# Minibinder review: holo-[acyl-carrier-protein] synthase

The target was holo-[acyl-carrier-protein] synthase from unclassified Candidatus Margulisiibacteriota.

Target sequence: MIGIDIVEVSRIKKIIDAYGDKFLKKVFSAGEIKYSTVSPEMQYQRFAVRFAAKEAVVKALGTGFRTITWKDIEIVKNDMDKPLVKLSEKASTFCEQQGIKNIHVSLSHTRNYAVANVLLEKSYQGLSQ

Starting binder: DEDVEFSPFASAEEIAAARRLFRALKRKMRRKRRRQGSDDVPVDFDDIMDVFDGSEDAEPGAYLYFLELAIAYANQ

Backbone model:
Amino acid sequence: MIGIDIVEVSRIKKIIDAYGDKFLKKVFSAGEIKYSTVSPEMQYQRFAVRFAAKEAVVKALGTGFRTITWKDIEIVKNDMDKPLVKLSEKASTFCEQQGIKNIHVSLSHTRNYAVANVLLEKSYQGLSQ
Amino acid sequence: DEDVEFSPFASAEEIAAARRLFRALKRKMRRKRRRQGSDDVPVDFDDIMDVFDGSEDAEPGAYLYFLELAIAYANQ
């Protein structure tokens, strides 16, 4: 199962300018906010691509933002600066019940556009019951 | 003033979902303004999120477009 999303960086900036911390704290974890704001020049691209990643995960799951919401899906970096999807306990339980072993993400952006691609890796459910 | 220019990448489903959410926001604000007796009651982010959280729309890409419509509405 694949999800893809593209987000115009200027649209994210416009929303952040209008709603500030209320929007940021609704959508992003403290860690995502910290990472994104480290570079003032890059902050909107970093927010935009993380937003695109959350939308791509939800598109791949087919749930919409009902069962799983933005803060249930956190984009983190490993020691090699590779983006990874970290799920809340609720979202992790939901994915396990759906036979989803792992969620892979690939992120890219330009000055003006952010894109996220998500691949759901299935468990061996067809062999076990 | 609904002067929001949708992205050329927006799907018809995303646009339709965003417009449904926006109509629900206008209904909510009409009720709120009536309760408070004022046309100058501002649209705040909690009003917007109440509409989104209560909606049956499952289209995830509609959210940004809904927020942009809400910004334009709030700035009138």
């Amino acid at each position: 199962m694949i999800g893809i999303d593209i987000v115009e960086v200027s649209r994210i900036k416009k929303i952040i300018d209008a709603y500030g911390d209320k929007f940021l704290k609704k959508v992003f974890s403290a860690g995502e906010i910290k990472y994104s704001t480290v570079s003032p020049e890059m902050q909107y691209q970093r927010f935009a691509v993380r937003f695109a990643a959350k939308e791509a995960v939800v598109k791949a799951l087919g749930t919409g933002f009902r069962t799983i919401t933005w803060k249930d899906i956190e984009i983190v970096k490993n020691d090699m600066d590779k983006p990874l999807v970290k799920l809340s306990e609720k979202a992790s339980t939901f994915c396990e019940q759906q036979g989803i072993k792992n969620i892979h993400v690939s992120l890219s952006h330009t000055r003006n556009y952010a894109v996220a691609n998500v691949l759901l890796e299935k468990s061996y459910q067809g062999l076990s019951q | 003033d609904e002067d929001v220019e949708f992205s050329p990448f927006a799907s018809a489903e995303e646009i339709a979902a965003a417009r449904r959410l926006f109509r629900a926001l206008k209904r909510k604000m009409r009720r709120k303004r009536r309760r408070q007796g004022s046309d100058d009651v501002p649209v705040d982010f909690d009003d917007i999120m109440d509409v989104f959280d209560g909606s049956e729309d499952a289209e995830p890409g509609a959210y940004l477009y809904f927020l942009e419509l809400a910004i334009a509405y709030a700035n009138q």

All structures and mutation effects were inferred from computer predictions, not measured.

## Binder loops and helices 2 and 3

Step 1 applied p.Glu5Phe/p.Gly61Ala to the starting binder, the initial template. Its Glu5 had no steady contact, and Gly61 grazed target Glu55. Predicted affinity came out behind, so the template stayed. Phe5 gained packing on target Arg11 and Ala61 still grazed Glu55, leaving the decline unexplained.

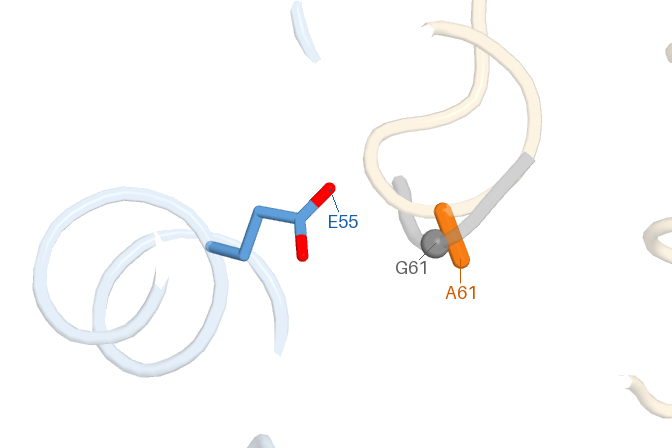
Binder p.Gly61Ala beside target Glu55, with old side chains gray, new ones orange and target residues blue. In every panel, a dashed line is a polar contact in that particular model; the text follows the consensus of the predictions, so the two can differ.

Step 2, p.Tyr63Phe/p.Tyr65Asp, changed helix 3, where Tyr63 lay against target Phe51 and Trp70, and Tyr65 against target Arg11. The predicted verdict for binding was improvement, and this became the template. Phe63 additionally reached target Phe23, while salt bridges joined Asp65 to Arg11 and binder Glu68 to target Lys14. Removing a hydroxyl among aromatic rings and pairing opposite charges could each have helped.

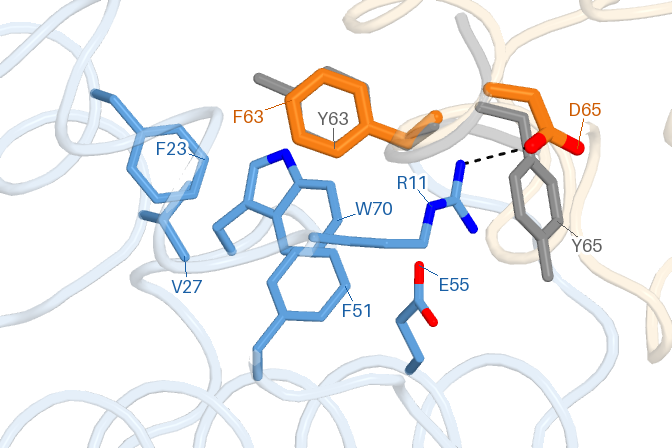
Binder p.Tyr63Phe/p.Tyr65Asp with target Arg11, Phe23, Phe51 and Trp70.

Step 3, p.Phe45Arg/p.Asp53Tyr, replaced a helix 2 ring touching target Tyr19, Lys22, Phe23 and Lys26, and a loop acid paired with Lys26. All told, the variant was predicted to bind far more weakly and was dropped. Arg45 kept only Tyr19 and Lys22, and Tyr53 traded the salt bridge for target Trp70. Added positive charge and a lost acid probably suited this lysine-bearing surface poorly.

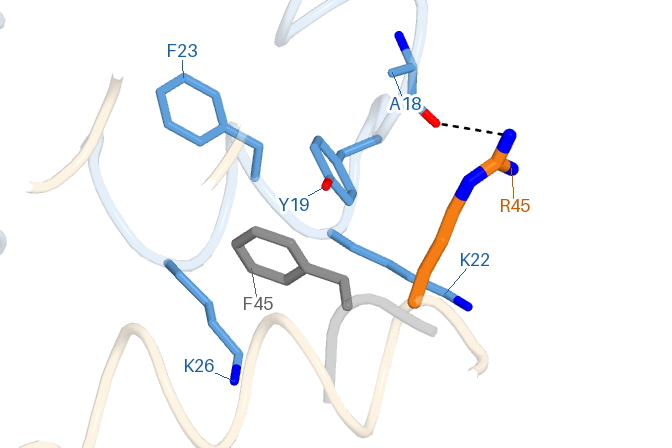
Binder p.Phe45Arg with target Tyr19, Lys22, Phe23 and Lys26.

Step 4 was p.Ile48Ala/p.Ala62Val. Ile48, in helix 2, touched target Tyr19; Ala62, in helix 3, had no steady partner. Modelled affinity came out ahead, giving a new template. Neither new residue held a target contact, but binder Leu67 reached Tyr19, and binder Ala58 and Gly61 gained backbone hydrogen bonds to target Arg66 and Glu55, respectively. The benefit may have been an indirect reseating.

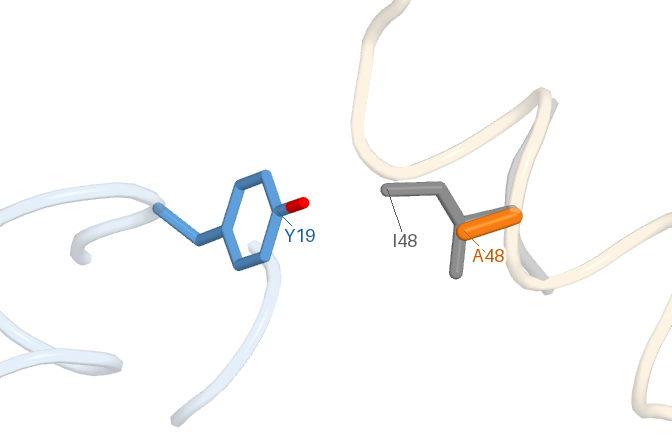
Binder p.Ile48Ala with target Tyr19.

In step 5, p.Glu68Asp/p.Ala70Gly, the old Glu68 bridged target Arg11 and Lys14, while Ala70 brushed target Tyr19. The computed verdict was essentially no change, and the template stood. Asp68 kept the bridges and Gly70 the light touch, suggesting that both sites tolerated shortening.

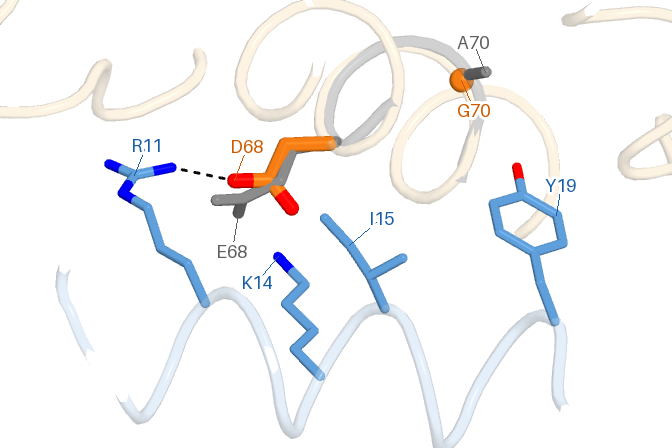
Binder p.Glu68Asp/p.Ala70Gly with target Arg11, Lys14 and Tyr19.

Step 6, p.Phe6Gly/p.Phe45Gln, removed a loop ring skimming target Arg11 and the ring covering target Tyr19, Lys22, Phe23 and Lys26. Overall, predicted binding was much weaker, and the pair was discarded. The variant could not be placed reliably, so its contacts were unknown. Losing the well-packed Phe45 seemed the likelier cause.

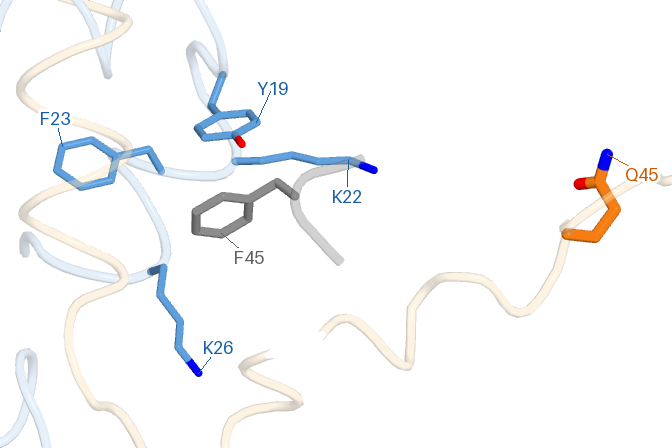
Binder p.Phe45Gln, overlaid on the earlier pose, with target Tyr19, Lys22, Phe23 and Lys26.

Step 7 tried p.Ala12Pro/p.Glu68Ala. Ala12, in helix 1, made no lasting contact; Glu68 paired with target Arg11 and Lys14. Predicted affinity surpassed the template's, and both mutations were carried forward. Neither new residue engaged the target, although binder Glu5 gained a backbone hydrogen bond to Arg11. The Glu68 bridges were apparently dispensable, and proline may have stiffened the binder.

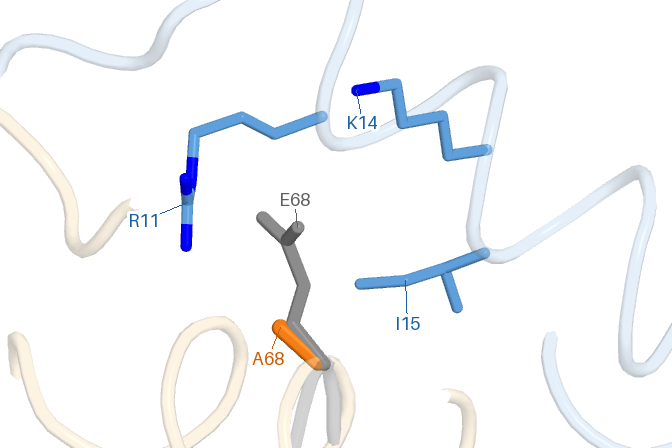
Binder p.Glu68Ala with target Arg11, Lys14 and Ile15.

Step 8, p.Ser7Gly/p.Leu67Tyr, altered a loop serine resting on target Arg11 and a helix 3 leucine against target Ile15, Tyr19 and Phe23. The predicted verdict was impairment, so neither was kept. Gly7 only skimmed Arg11, and Tyr67 missed Phe23. Tyrosine may have been too bulky, or glycine too flexible.

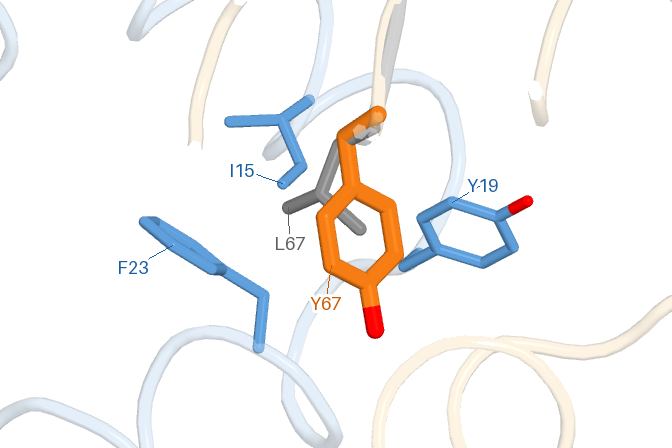
Binder p.Leu67Tyr with target Ile15, Tyr19 and Phe23.

## Around target Phe65, Arg66 and Trp70

Step 9 was p.Phe52Leu/p.Pro60Leu. Phe52, in helix 2, met target Trp70, and the loop residue Pro60 nestled against target Glu55, Val58, Lys59 and Phe65. On balance, modelled binding was far weaker, and the template remained. Neither leucine made steady contact, and the binder loop lost backbone hydrogen bonds to Phe65 and Arg66. Ring shape probably mattered beyond hydrophobicity alone.

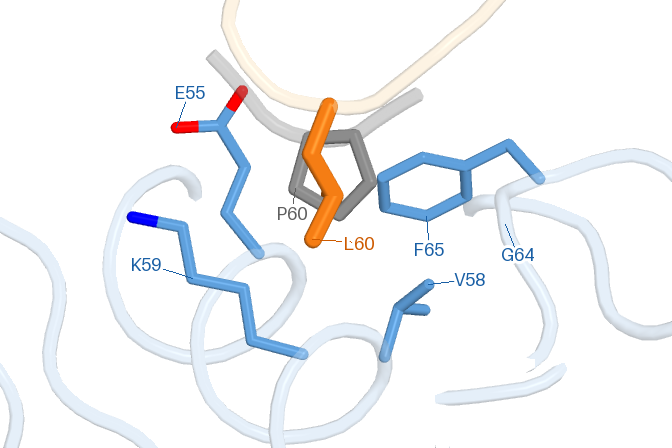
Binder p.Pro60Leu with target Glu55, Val58, Lys59 and Phe65.

Step 10, p.Phe52Val/p.Ser55Gln, changed the ring on target Trp70 and a loop serine grazing target Arg66. Predicted affinity fell far behind, and the variant was set aside. Both new residues lacked steady contacts, and binder Ala58 and Glu59 lost their bonds to Arg66. Phe52 may have anchored the following loop, though Gln55 could also have disturbed it.

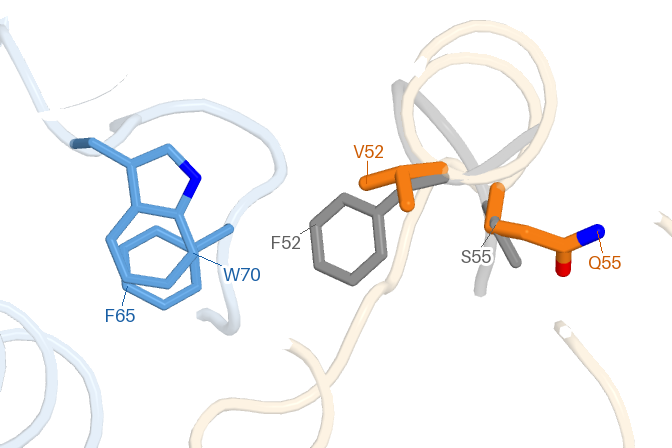
Binder p.Phe52Val/p.Ser55Gln with target Phe65 and Trp70.

In step 11, p.Glu59Thr/p.Ala70Val, the old Glu59 formed a salt bridge with target Arg66, and Ala70 barely met target Tyr19. The computed verdict was little change, and the template was retained. Thr59 brushed target Gly64 and Phe65, while Val70 stayed peripheral. Arg66 lost its bonds to binder residues 56, 58 and 59 but gained one to binder Gly54's backbone, perhaps compensating.

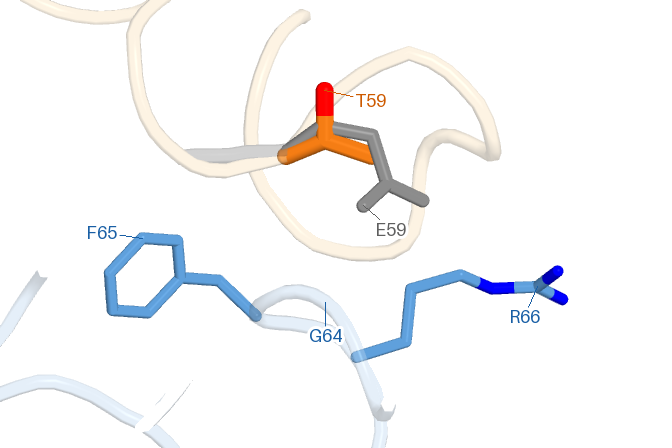
Binder p.Glu59Thr with target Gly64, Phe65 and Arg66.

Step 12, p.Glu56Asp/p.Ala70Val, shortened a loop residue with a backbone hydrogen bond to target Arg66 and again enlarged the alanine beside target Tyr19. All told, predicted binding was about the same, leaving the template in place. Asp56 preserved the bond, which evidently did not need the longer side chain, and Val70 again only grazed Tyr19.

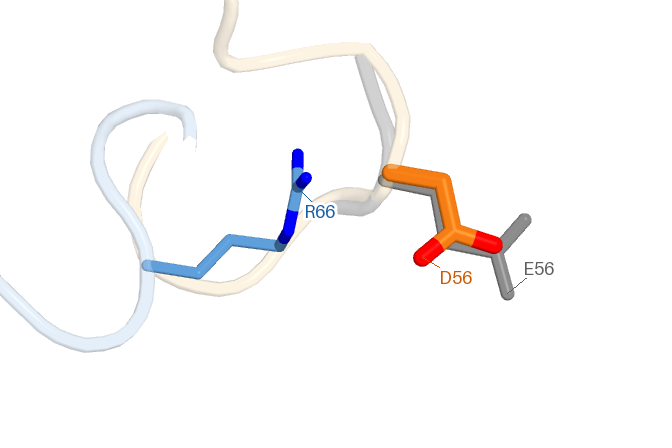
Binder p.Glu56Asp with target Arg66.

## The target's helical face

Step 13 tested p.Pro8Gly/p.Leu64Val. The loop residue Pro8 rested on target Glu8, and Leu64, in helix 3, on target Ile12, Ile15 and Phe51. Modelled affinity trailed the template's, so the pair was dropped. Gly8 scarcely touched Glu8, and Val64 lost Ile12. Valine's shorter reach or a looser loop could explain the decline.

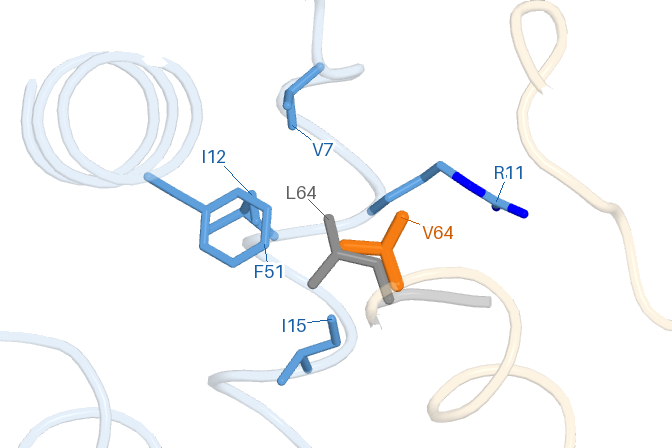
Binder p.Leu64Val with target Ile12, Ile15 and Phe51.

Step 14, p.Phe45Leu/p.Ile71Lys, replaced the ring on target Tyr19, Lys22, Phe23 and Lys26, and a helix 3 isoleucine on target Ile15, Ala18 and Tyr19. The predicted verdict was severe impairment, and neither was adopted. Leu45 kept the same partners, but Lys71 retained only Ala18. Charge on a hydrophobic patch was a plausible cause, though leucine may also have fitted less snugly than the ring.

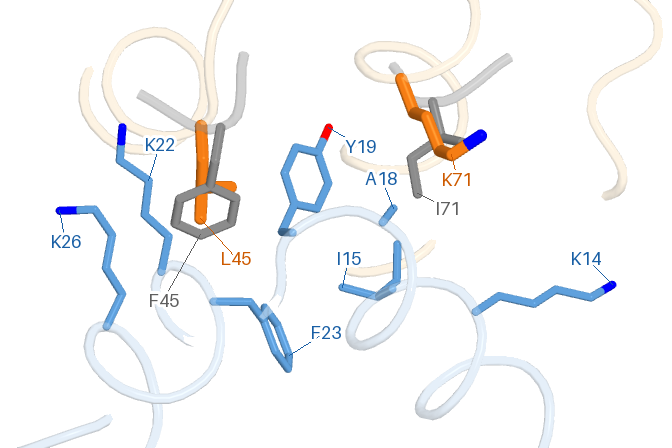
Binder p.Phe45Leu/p.Ile71Lys with target Ile15, Ala18, Tyr19, Lys22, Phe23 and Lys26.

## The binder loop leading into helix 3

Step 15 was p.Pro60Leu/p.Phe63Ile. Pro60 lay on target Glu55, Val58, Lys59 and Phe65, and Phe63 on target Phe23, Phe51 and Trp70. Taken together, the mutations were predicted to weaken binding greatly and were discarded. Leu60 merely brushed Phe65, Ile63 lost Phe23, and binder Ala58 and Gly61 lost their backbone bonds. Both loop geometry and aromatic packing probably suffered.

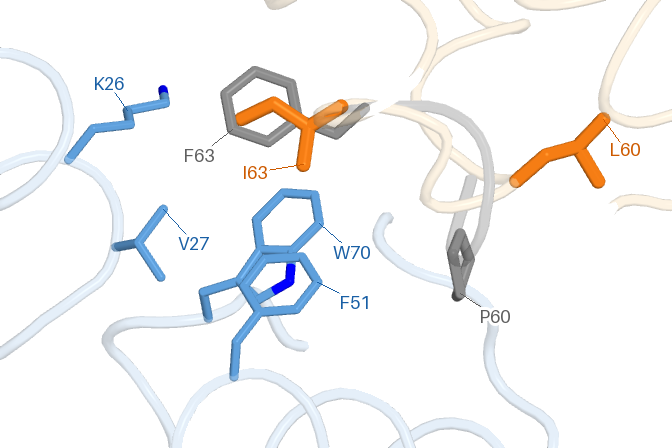
Binder p.Pro60Leu/p.Phe63Ile, with the old binder overlaid on the new pose, near target Phe51 and Trp70.

Step 16, p.Glu56Leu/p.Pro60Leu, changed the same proline and the glutamate hydrogen-bonded to target Arg66. Predicted affinity came out behind, and the template held. Leu56 packed against Arg66 and Leu60 against target Glu55 and Phe65, but binder Ala58 and Gly61 again lost their bonds. Every Leu60 variant lost the Ala58 bonds, suggesting that proline shaped this loop, although it was never mutated alone.

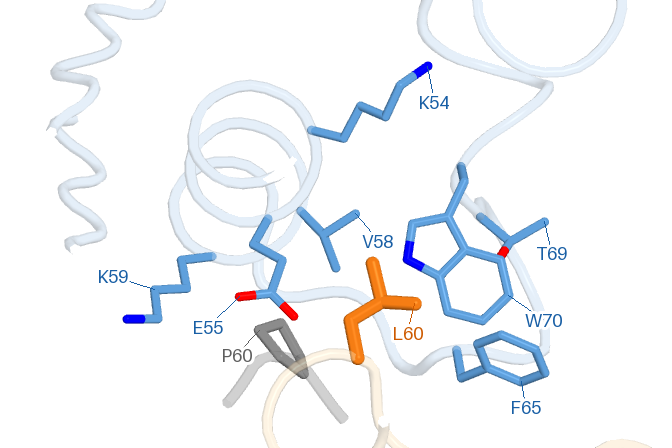
Binder p.Pro60Leu with target Glu55, Val58, Lys59 and Phe65.

In step 17, p.Phe6Trp/p.Glu59Leu, the old Phe6 skimmed target Arg11 and Glu59 paired with target Arg66. The computed verdict was impairment, so the template stayed. Trp6 gained a backbone hydrogen bond to Arg11, Leu59 only brushed target Gly64 and Phe65, and binder Glu56 and Ala58 lost their Arg66 bonds. The Thr59 variant had tolerated those same losses, so the missing Gly54 bond or tryptophan's bulk may have mattered.

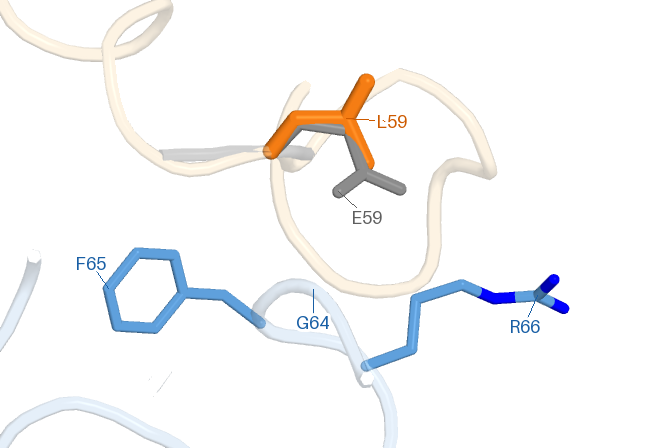
Binder p.Glu59Leu with target Gly64, Phe65 and Arg66.

## What this target wants

The best design came from step 7 and carried p.Ala12Pro/p.Ile48Ala/p.Ala62Val/p.Tyr63Phe/p.Tyr65Asp/p.Glu68Ala. It was predicted to bind far better than the starting binder, with a confidently modelled interface.

Final binder: DEDVEFSPFASPEEIAAARRLFRALKRKMRRKRRRQGSDDVPVDFDDAMDVFDGSEDAEPGVFLDFLALAIAYANQ

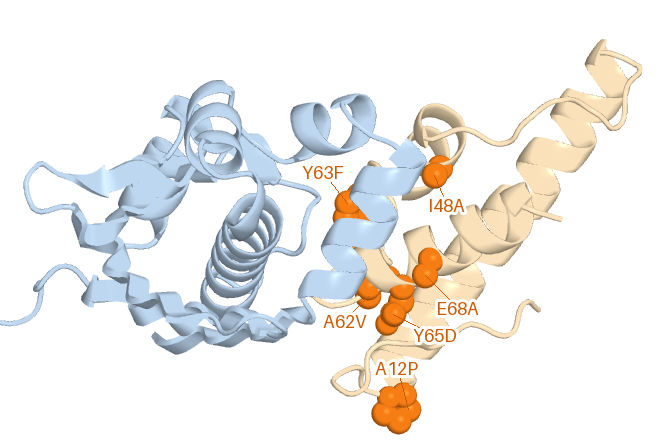
The final complex, with the target pale blue, the binder pale orange and changed side chains as orange spheres.

Mutations came in pairs, so individual preferences remained inferences. The predictions favored phenylalanine at binder position 45 against target Tyr19 and Phe23, at 52 against target Trp70, and at 63 among target Phe23, Phe51 and Trp70. They favored aliphatic Leu64, Leu67 and Ile71 on the binder along target Ile15, and binder Pro60 in the loop bonded to target Phe65 and Arg66. Acids at binder 53 and 65 complemented target Lys26 and Arg11, whereas salt bridges from binder 59 and 68 appeared optional, and binder 70 accepted glycine or valine.

The predictions argued against replacing those binder rings or Pro60, shortening Leu64, enlarging Leu67, placing positive charge at 45 or 71, or introducing glycine at binder positions 6 to 8.